Editing a minibinder against dUTP diphosphatase

The target is dUTP diphosphatase from Mycoplasmatota.

Target sequence: MNFTNILIKQKKLDQALASKIKELNPNLESTNHERQKMLALMIECSEFANEIQSFKYWKKNKNISRDNALEEFADVLHFIGSFANDYNVERIVEPQIISQDFNVQLTQCFVSITEAMKNINKQTIYNIFSLCLGMAKLCKFTEEEIELWYNKKNLTNYQRITNNY

Starting binder sequence: QFHMTDEEAYGALYAALVLVFLRDADDDDDDDDGEDAAESRRLTLEFIRQAVQEVREQFEARRQ

Folding the sequences together gives this model.
Amino acid sequence: MNFTNILIKQKKLDQALASKIKELNPNLESTNHERQKMLALMIECSEFANEIQSFKYWKKNKNISRDNALEEFADVLHFIGSFANDYNVERIVEPQIISQDFNVQLTQCFVSITEAMKNINKQTIYNIFSLCLGMAKLCKFTEEEIELWYNKKNLTNYQRITNNY
Amino acid sequence: QFHMTDEEAYGALYAALVLVFLRDADDDDDDDDGEDAAESRRLTLEFIRQAVQEVREQFEARRQ
């Protein structure tokens, strides 16, 4: 999938956030929050899995919301996109599907995030990106839906910054 | 530079899964789905432990 437009928007959002933090806290020496962002990425992947509910094999009625799942995936993309810009990851990212079992694919996403926590670089970030796209492919999300929901969330995040958030 | 040890990374994964997955299991106090909250909590914890264990095993396999 071509992420050029998403990554451009993500870079602008990250720059706007960094400028706002510096404006509000001019004495703050560091704006690099890689540990916090990586922890947030792991949490957002967990929130996405919680919308899909594939691990709840004991539940009869899951009542899955496609819109909520797309929104949570957009949150995942905001953290991955931020890292991808920081580490100059390729703008065309190929989905990597390890298994047709969503639980196996999800576990590989957790493996890739844990690997990046131990050794963050261009390749470990690309691996997270490609494996998370594998989850989206298993859910049959279209590229149009992924970009639409990214843009919706990106606009909300901008509004939070401009409203002294 | 940002670096975690193996055990710190596994702990972070466990904490994230508990925070998110167990929140819903604890909030499920009705029996409309035919499952009680205690059994749902137990099964969710079992999945969390298995997921963390699988991550640990894959890293150990990479060292070989």

All structures and changes in binding described here are computed, and none has been checked by experiment.

1. What happens when the binder's first helix takes the edits Leu13 to Ala and Leu17 to Ala? Prediction: The pair is predicted to diminish binding sharply. In the parent sequence, both leucines lie against target Phe110, and Leu13 also meets target Met42. With alanines, the binder cannot be placed reliably, probably because methyl groups are too short to cover this hydrophobic patch.

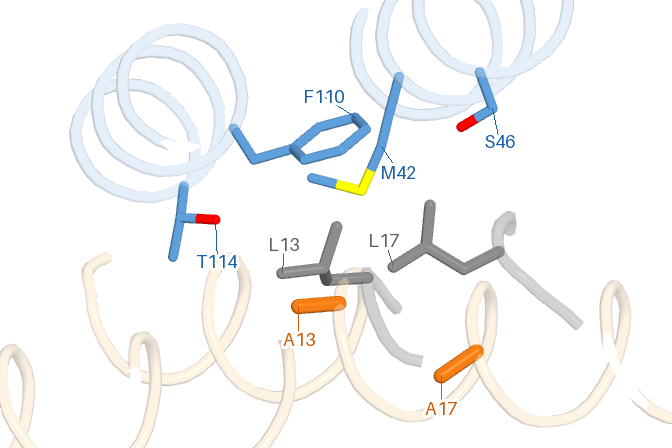
Leu13 to Ala and Leu17 to Ala, overlaid on the parent's pose, with old side chains gray, new ones orange and target residues, including Met42 and Phe110, blue. These views use one predicted model apiece and draw its polar contacts as dashes; the text counts only contacts that most of the models share.

2. How does Leu43 to Ile, in the binder's second helix, fare? Prediction: It underperforms the parent sequence in silico by a wide margin. Either side chain touches target Trp58, and binder Phe2 even gains a contact with target Ile120, so the contacts do not explain the drop. Isoleucine branches close to the backbone, which may suit this helical position less well.

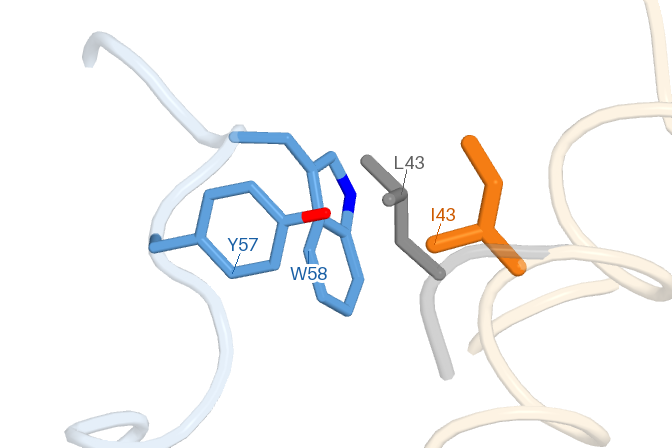
Leu43 to Ile beside target Tyr57 and Trp58.

3. What comes of Phe2 to Glu in the binder's opening loop, with Phe59 to Tyr in its second helix? Prediction: Binding is predicted to diminish. Phe2 rests against target Glu34, Arg35, Met38 and Met117, whereas Glu2 only grazes target Ile120. Tyr59 meets target Glu115 and Lys118 but gives up Val111 and Thr114. Lost nonpolar contact at either site could be responsible.

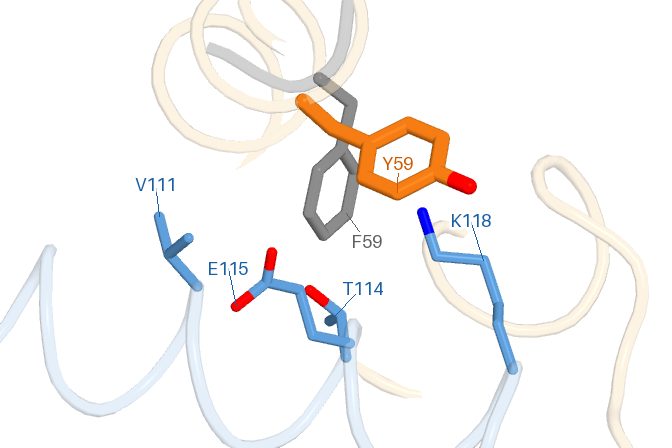
Phe59 to Tyr among target Val111, Thr114, Glu115 and Lys118.

4. What is the effect of Phe2 to Val together with Leu43 to Phe? Prediction: This variant underperforms in silico. Val2 keeps target Glu34, Arg35 and Met117 within reach but loses Met38, while Phe43 touches target Trp58 as the leucine does. The cost may come from the smaller loop residue, the bulkier helix residue or both.

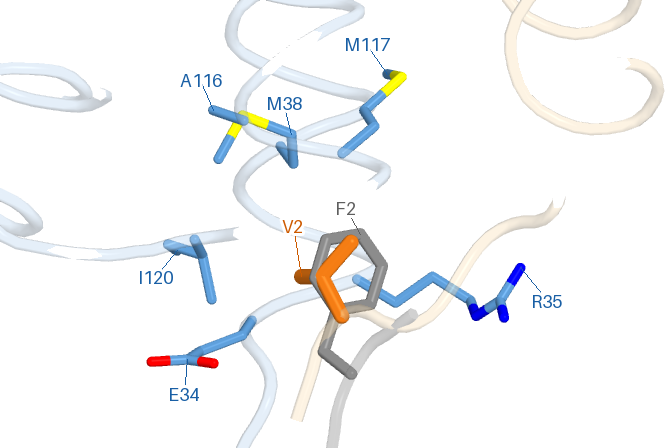
Phe2 to Val near target Glu34, Arg35, Met38 and Met117.

5. What does Leu13 to Ala do on its own? Prediction: It is predicted to diminish binding greatly. Without the leucine spanning target Met42 and Phe110, no dependable bound arrangement emerges, even with binder Leu17 intact. This edit alone is enough for a loss like that in round 1, which suggests that Leu13 is a hydrophobic anchor.

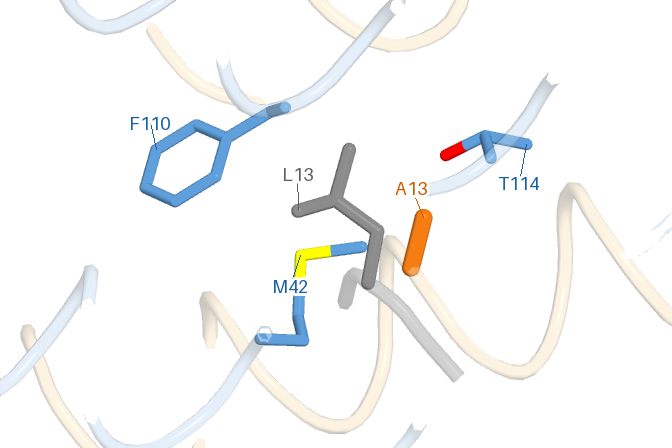
Leu13 to Ala facing target Met42, Phe110 and Thr114.

6. How does the binder respond to Arg62 to Ala, near the end of its second helix? Prediction: Computed binding is essentially unchanged, and the parent sequence stays. Arg62 forms a salt bridge with target Glu115, while Ala62 has no lasting contact with the target. The bridge seems to add little, as is common when water competes for charged groups.

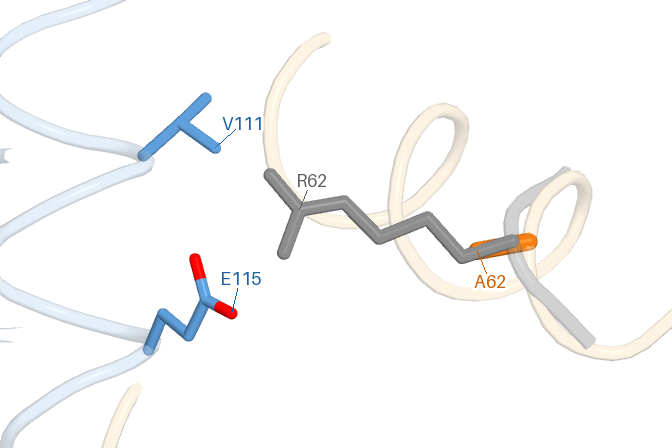
Arg62 to Ala near target Val111 and Glu115.

7. What follows from His3 to Gln and Met4 to Phe, both in the binder's opening loop? Prediction: They are predicted to boost binding, and the variant becomes the parent sequence. His3 hydrogen-bonds to the backbone of target Lys118; Gln3 leans on that lysine and makes a backbone hydrogen bond to target Arg35. Phe4 retains the methionine's contacts with target Arg35, Leu39 and Met117, including the backbone bond to Met117. Binder Phe2 meanwhile loses target Glu34, Met38 and Met117. A rigid ring at position 4 may fill the site better, or the loop may settle more favorably, but this round cannot separate the edits.

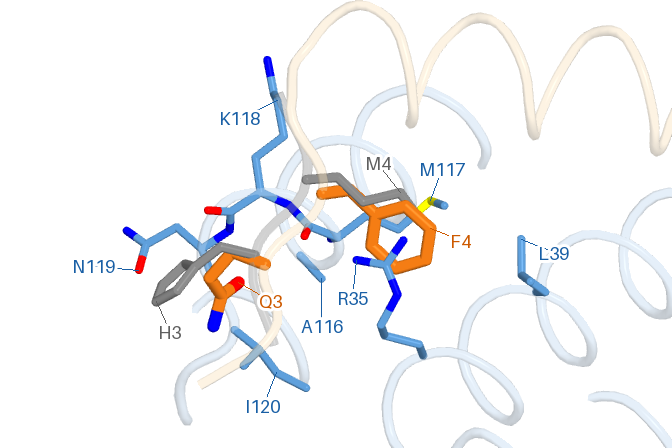
His3 to Gln and Met4 to Phe with target Arg35, Leu39, Met117 and Lys118.

8. How do Phe4 to Tyr and, in the binder's first helix, Leu19 to Met compare with the parent sequence? Prediction: They come out about level in silico and are not kept. Tyr4 adds a hydrogen bond to the backbone of target Arg35 but loses target Leu39. Met19 reaches target Ile43, where Leu19 has no persistent partner. These changes may offset one another, or each may matter little.

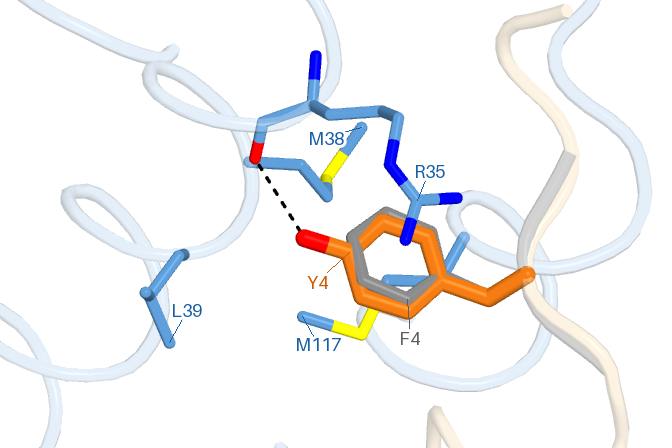
Phe4 to Tyr beside target Arg35, Met38, Leu39 and Met117.

9. What about Ala16 to Leu in the binder's first helix, combined with Leu43 to Met? Prediction: The combination is predicted to diminish binding. Ala16 sits against target Met42 and Ile43, and Leu16 extends to Leu39 as well. Met43 touches target Tyr57 in addition to Trp58. Broader contact does not help here, perhaps because position 16 has little room or because flexible methionine is costlier to hold still.

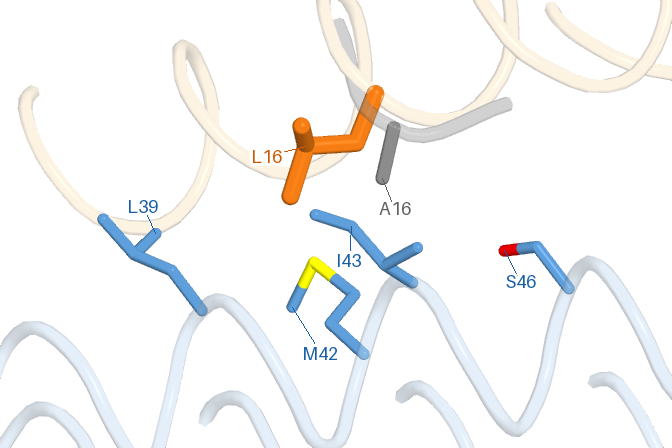
Ala16 to Leu among target Leu39, Met42, Ile43 and Ser46.

10. What does Leu13 to Tyr do to the binder? Prediction: The variant underperforms severely in silico. Tyr13 meets target Met42 and Phe110 just as leucine does, so the contacts alone give no reason. Plausibly the ring is the wrong shape for this site, or its hydroxyl is buried without a hydrogen-bonding partner.

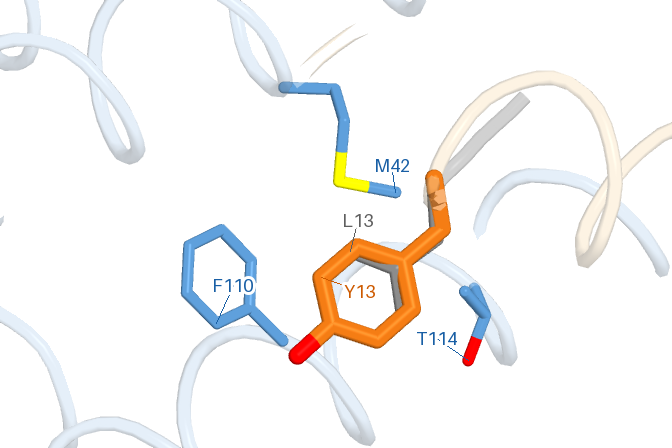
Leu13 to Tyr against target Met42, Phe110 and Thr114.

11. How does Ala9 to Asn, early in the binder's first helix, turn out? Prediction: Binding is predicted to diminish steeply. Ala9 nestles against target Thr114, Met117 and Lys118. Asn9 hydrogen-bonds to the backbone of Thr114 but leaves Lys118, and binder Gln3 trades its bond with target Arg35 for one with the Lys118 backbone. The added bond probably cannot repay the cost of fitting a larger, polar group into a snug space.

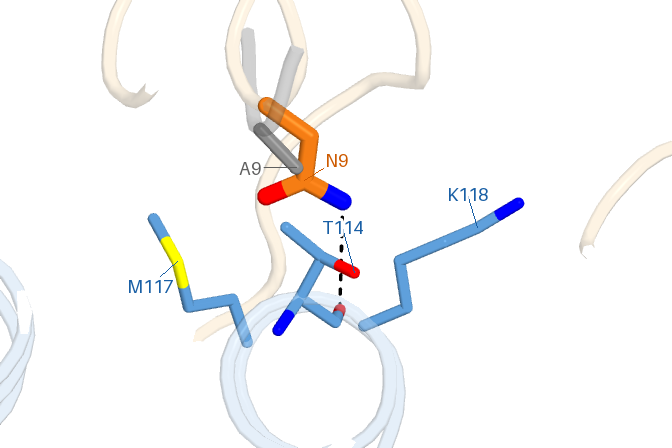
Ala9 to Asn next to target Thr114, Met117 and Lys118.

12. What results from Leu13 to Ile with Val55 to Trp, one in each binder helix? Prediction: Together they are predicted to diminish binding drastically. In the parent sequence, Leu13 contacts target Met42 and Phe110, and Val55 contacts target Val111 and Thr114. The variant finds no trustworthy placement. Tryptophan may be too bulky, but altered branching at the sensitive position 13 could also be to blame.

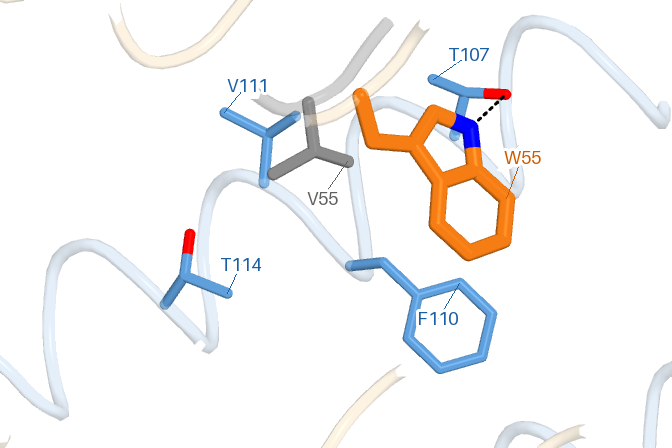
Val55 to Trp with target Thr107, Phe110, Val111 and Thr114.

13. Where do Gln3 to Met and Phe4 to Tyr leave the binder? Prediction: It roughly matches the parent sequence in silico, and neither edit is carried forward. Met3 keeps the backbone bond to target Arg35 and exchanges target Lys118 for contact with Glu34, Arg35, Met38 and Ile120. Tyr4 again bonds to the Arg35 backbone and loses target Leu39. The loop appears to have several comparable ways to lie on this surface.

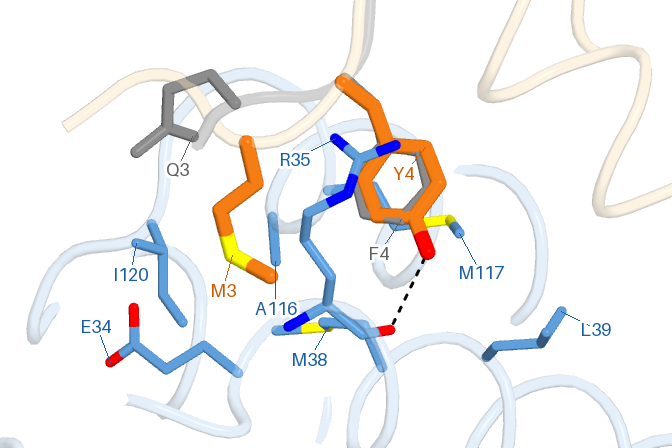
Gln3 to Met and Phe4 to Tyr near target Glu34, Arg35, Met38, Met117 and Ile120.

14. What happens with Phe59 to His in the binder's second helix? Prediction: It outperforms the parent sequence in silico and is carried forward. Phe59 lies against target Val111, Thr114, Glu115 and Lys118 without hydrogen bonding. His59 stays among them and forms hydrogen bonds to Thr114, Lys118 and the backbone of Val111. A smaller ring whose nitrogens can donate and accept such bonds likely suits this partly polar patch.

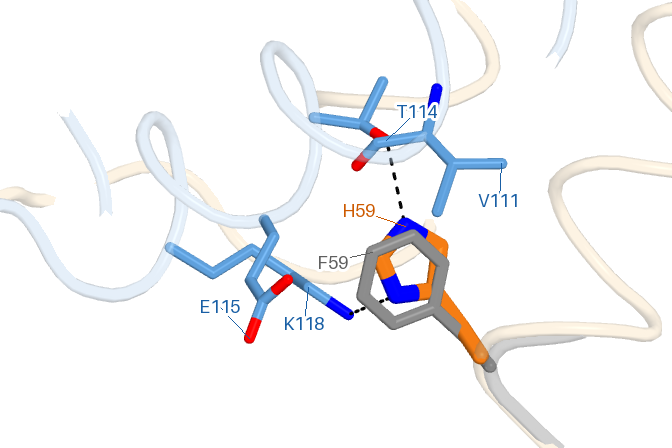
Phe59 to His among target Val111, Thr114, Glu115 and Lys118.

15. How do Phe4 to Met and, in the binder's second helix, Gln58 to Asn fare? Prediction: The pair underperforms in silico. Met4 keeps target Arg35, Leu39 and Met117, and makes a backbone bond to Met117 that the current parent sequence lacks. Asn58, like glutamine, hydrogen-bonds to target Gln108 and touches Val111. These contacts leave the decline unexplained, although a preference for a ring at position 4 would agree with round 7.

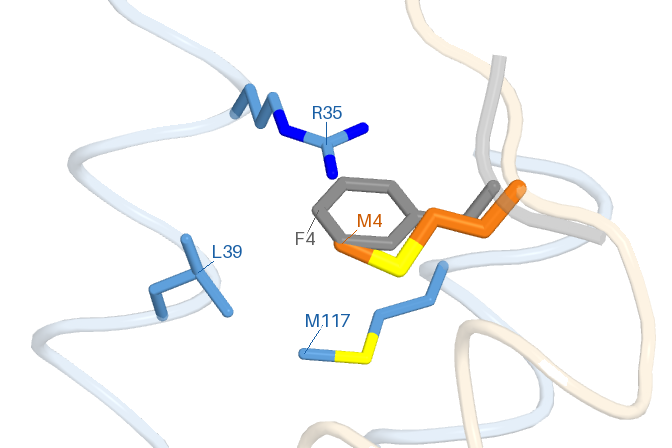
Phe4 to Met beside target Arg35, Leu39 and Met117.

16. What is the effect of Ala9 to Val and Ala16 to Tyr along the binder's first helix? Prediction: These edits are predicted to diminish binding. Val9 adds target Lys118 to the alanine's contacts with Thr114 and Met117, and Tyr16 adds target Leu39 to Met42 and Ile43. Extra bulk at one or both positions may keep the helix from seating closely.

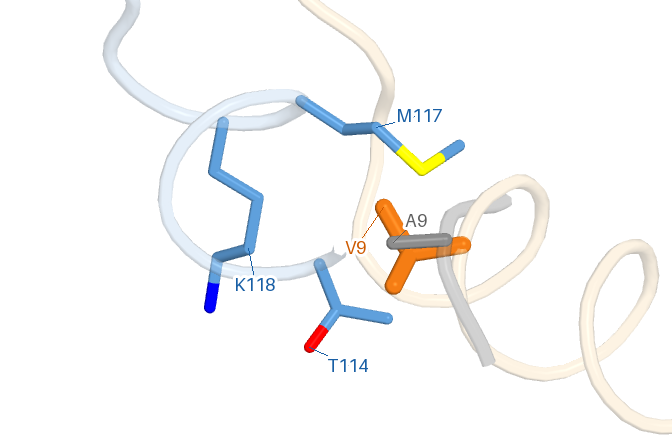
Ala9 to Val next to target Thr114, Met117 and Lys118.

17. What comes of giving the binder Gln3 to Glu and Gln58 to Leu? Prediction: In silico, the variant underperforms. Gln3 now only brushes target Arg35, while Glu3 makes a backbone bond to it and touches target Lys118. Leu58 keeps target Val111 but cannot hydrogen-bond to Gln108. Binder Phe47 and Val55 also lose target Asn103 and Phe110, respectively. The losses along the second helix are a plausible cause, though neither edit is tested alone.

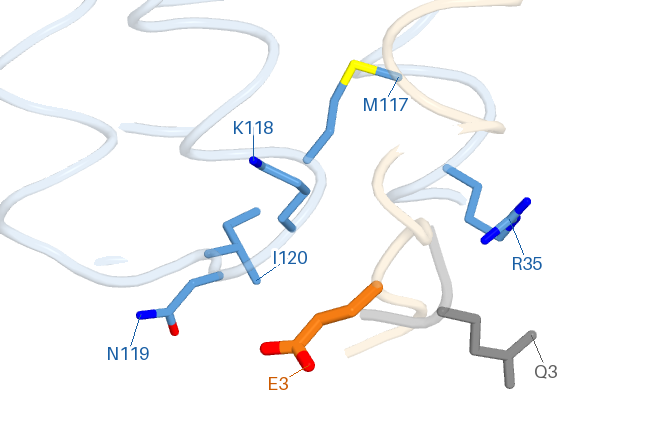
Gln3 to Glu near target Arg35, Met117 and Lys118.

18. How does Phe21 to Leu, late in the binder's first helix, turn out? Prediction: Modelled binding holds about steady, and the parent sequence is retained. Phe21 covers target Ser46, Ala49, Asn50 and Phe55, while Leu21 reaches only Asn50 and Phe55. A hydrophobic side chain at that end of the patch appears sufficient.

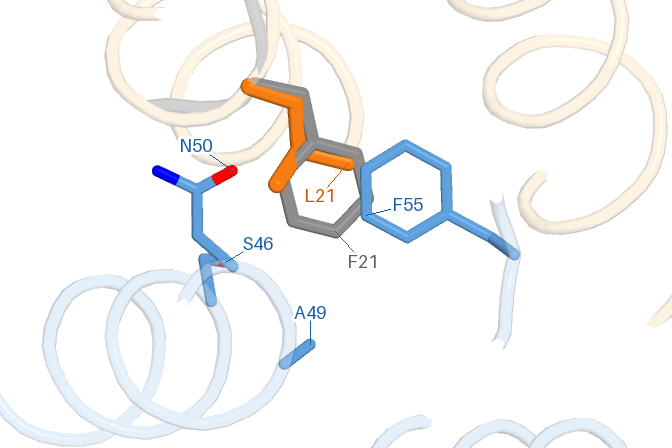
Phe21 to Leu facing target Ser46, Ala49, Asn50 and Phe55.

19. What does Phe21 to Arg do at the same site? Prediction: It is predicted to diminish binding heavily. The ring's fit against target Ser46, Ala49, Asn50 and Phe55 gives way to a complex with no well-defined arrangement. Since leucine is tolerated, the likely problem is placing a charge in a position that favors nonpolar contact.

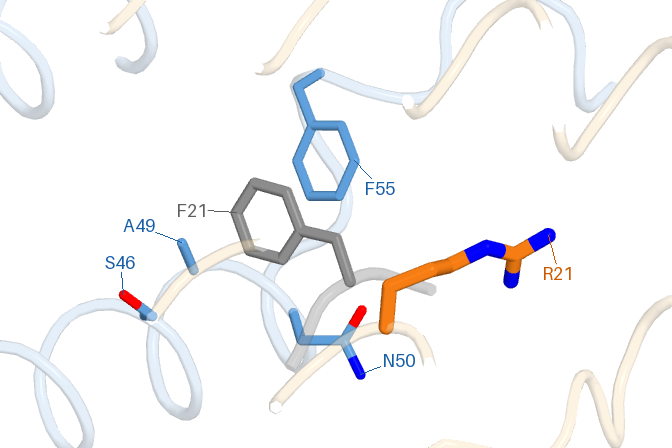
Phe21 to Arg facing target Ser46, Ala49, Asn50 and Phe55.

Which design is best overall? The one from round 14, which carries His3 to Gln, Met4 to Phe and Phe59 to His. It far outperforms the starting binder in silico, and its interface is modelled with confidence.

Final binder sequence: QFQFTDEEAYGALYAALVLVFLRDADDDDDDDDGEDAAESRRLTLEFIRQAVQEVREQHEARRQ

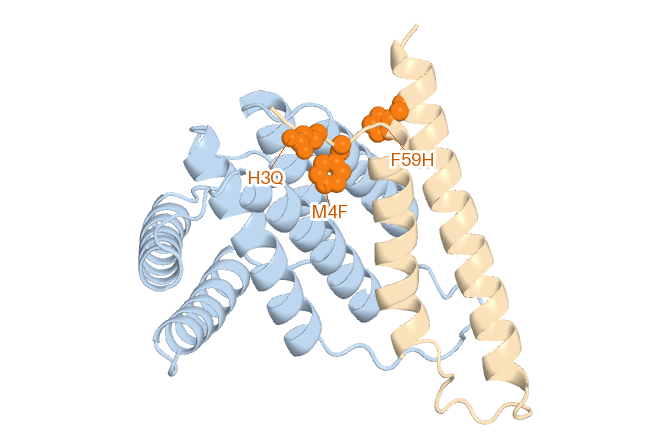
The whole final complex, with the target pale blue, the binder pale orange and side chains that differ from the start as orange spheres.

What does this target want from a binder? The predictions favor a closely fitted hydrophobic face on the first helix. Binder Leu13, against target Met42 and Phe110, is the clearest requirement, and position 21 accepts Phe or Leu beside target Phe55. Alanine is favored at binder positions 9 and 16, although position 16 is only edited in pairs. On the second helix, the predictions favor Leu43 against target Trp58 and a hydrogen-bonding His59 near target Thr114 and Lys118. Paired edits point more tentatively to binder Gln58, bonded to target Gln108, and to an aromatic ring at binder position 4 beside target Arg35 and Met117. Binder Arg23, Asp24 and Asp28 make polar links to target Glu47, Asn50 and Lys59, but their worth is untested, and the salt bridge from binder Arg62 appears dispensable.

What should a binder avoid? The predictions disfavor Ala or Tyr at position 13, Asn at 9, Arg at 21 and Ile at 43, and possibly added bulk at 16 or 55. Across these rounds, they favor side chains that match the local shape and polarity over ones that simply touch more of the target.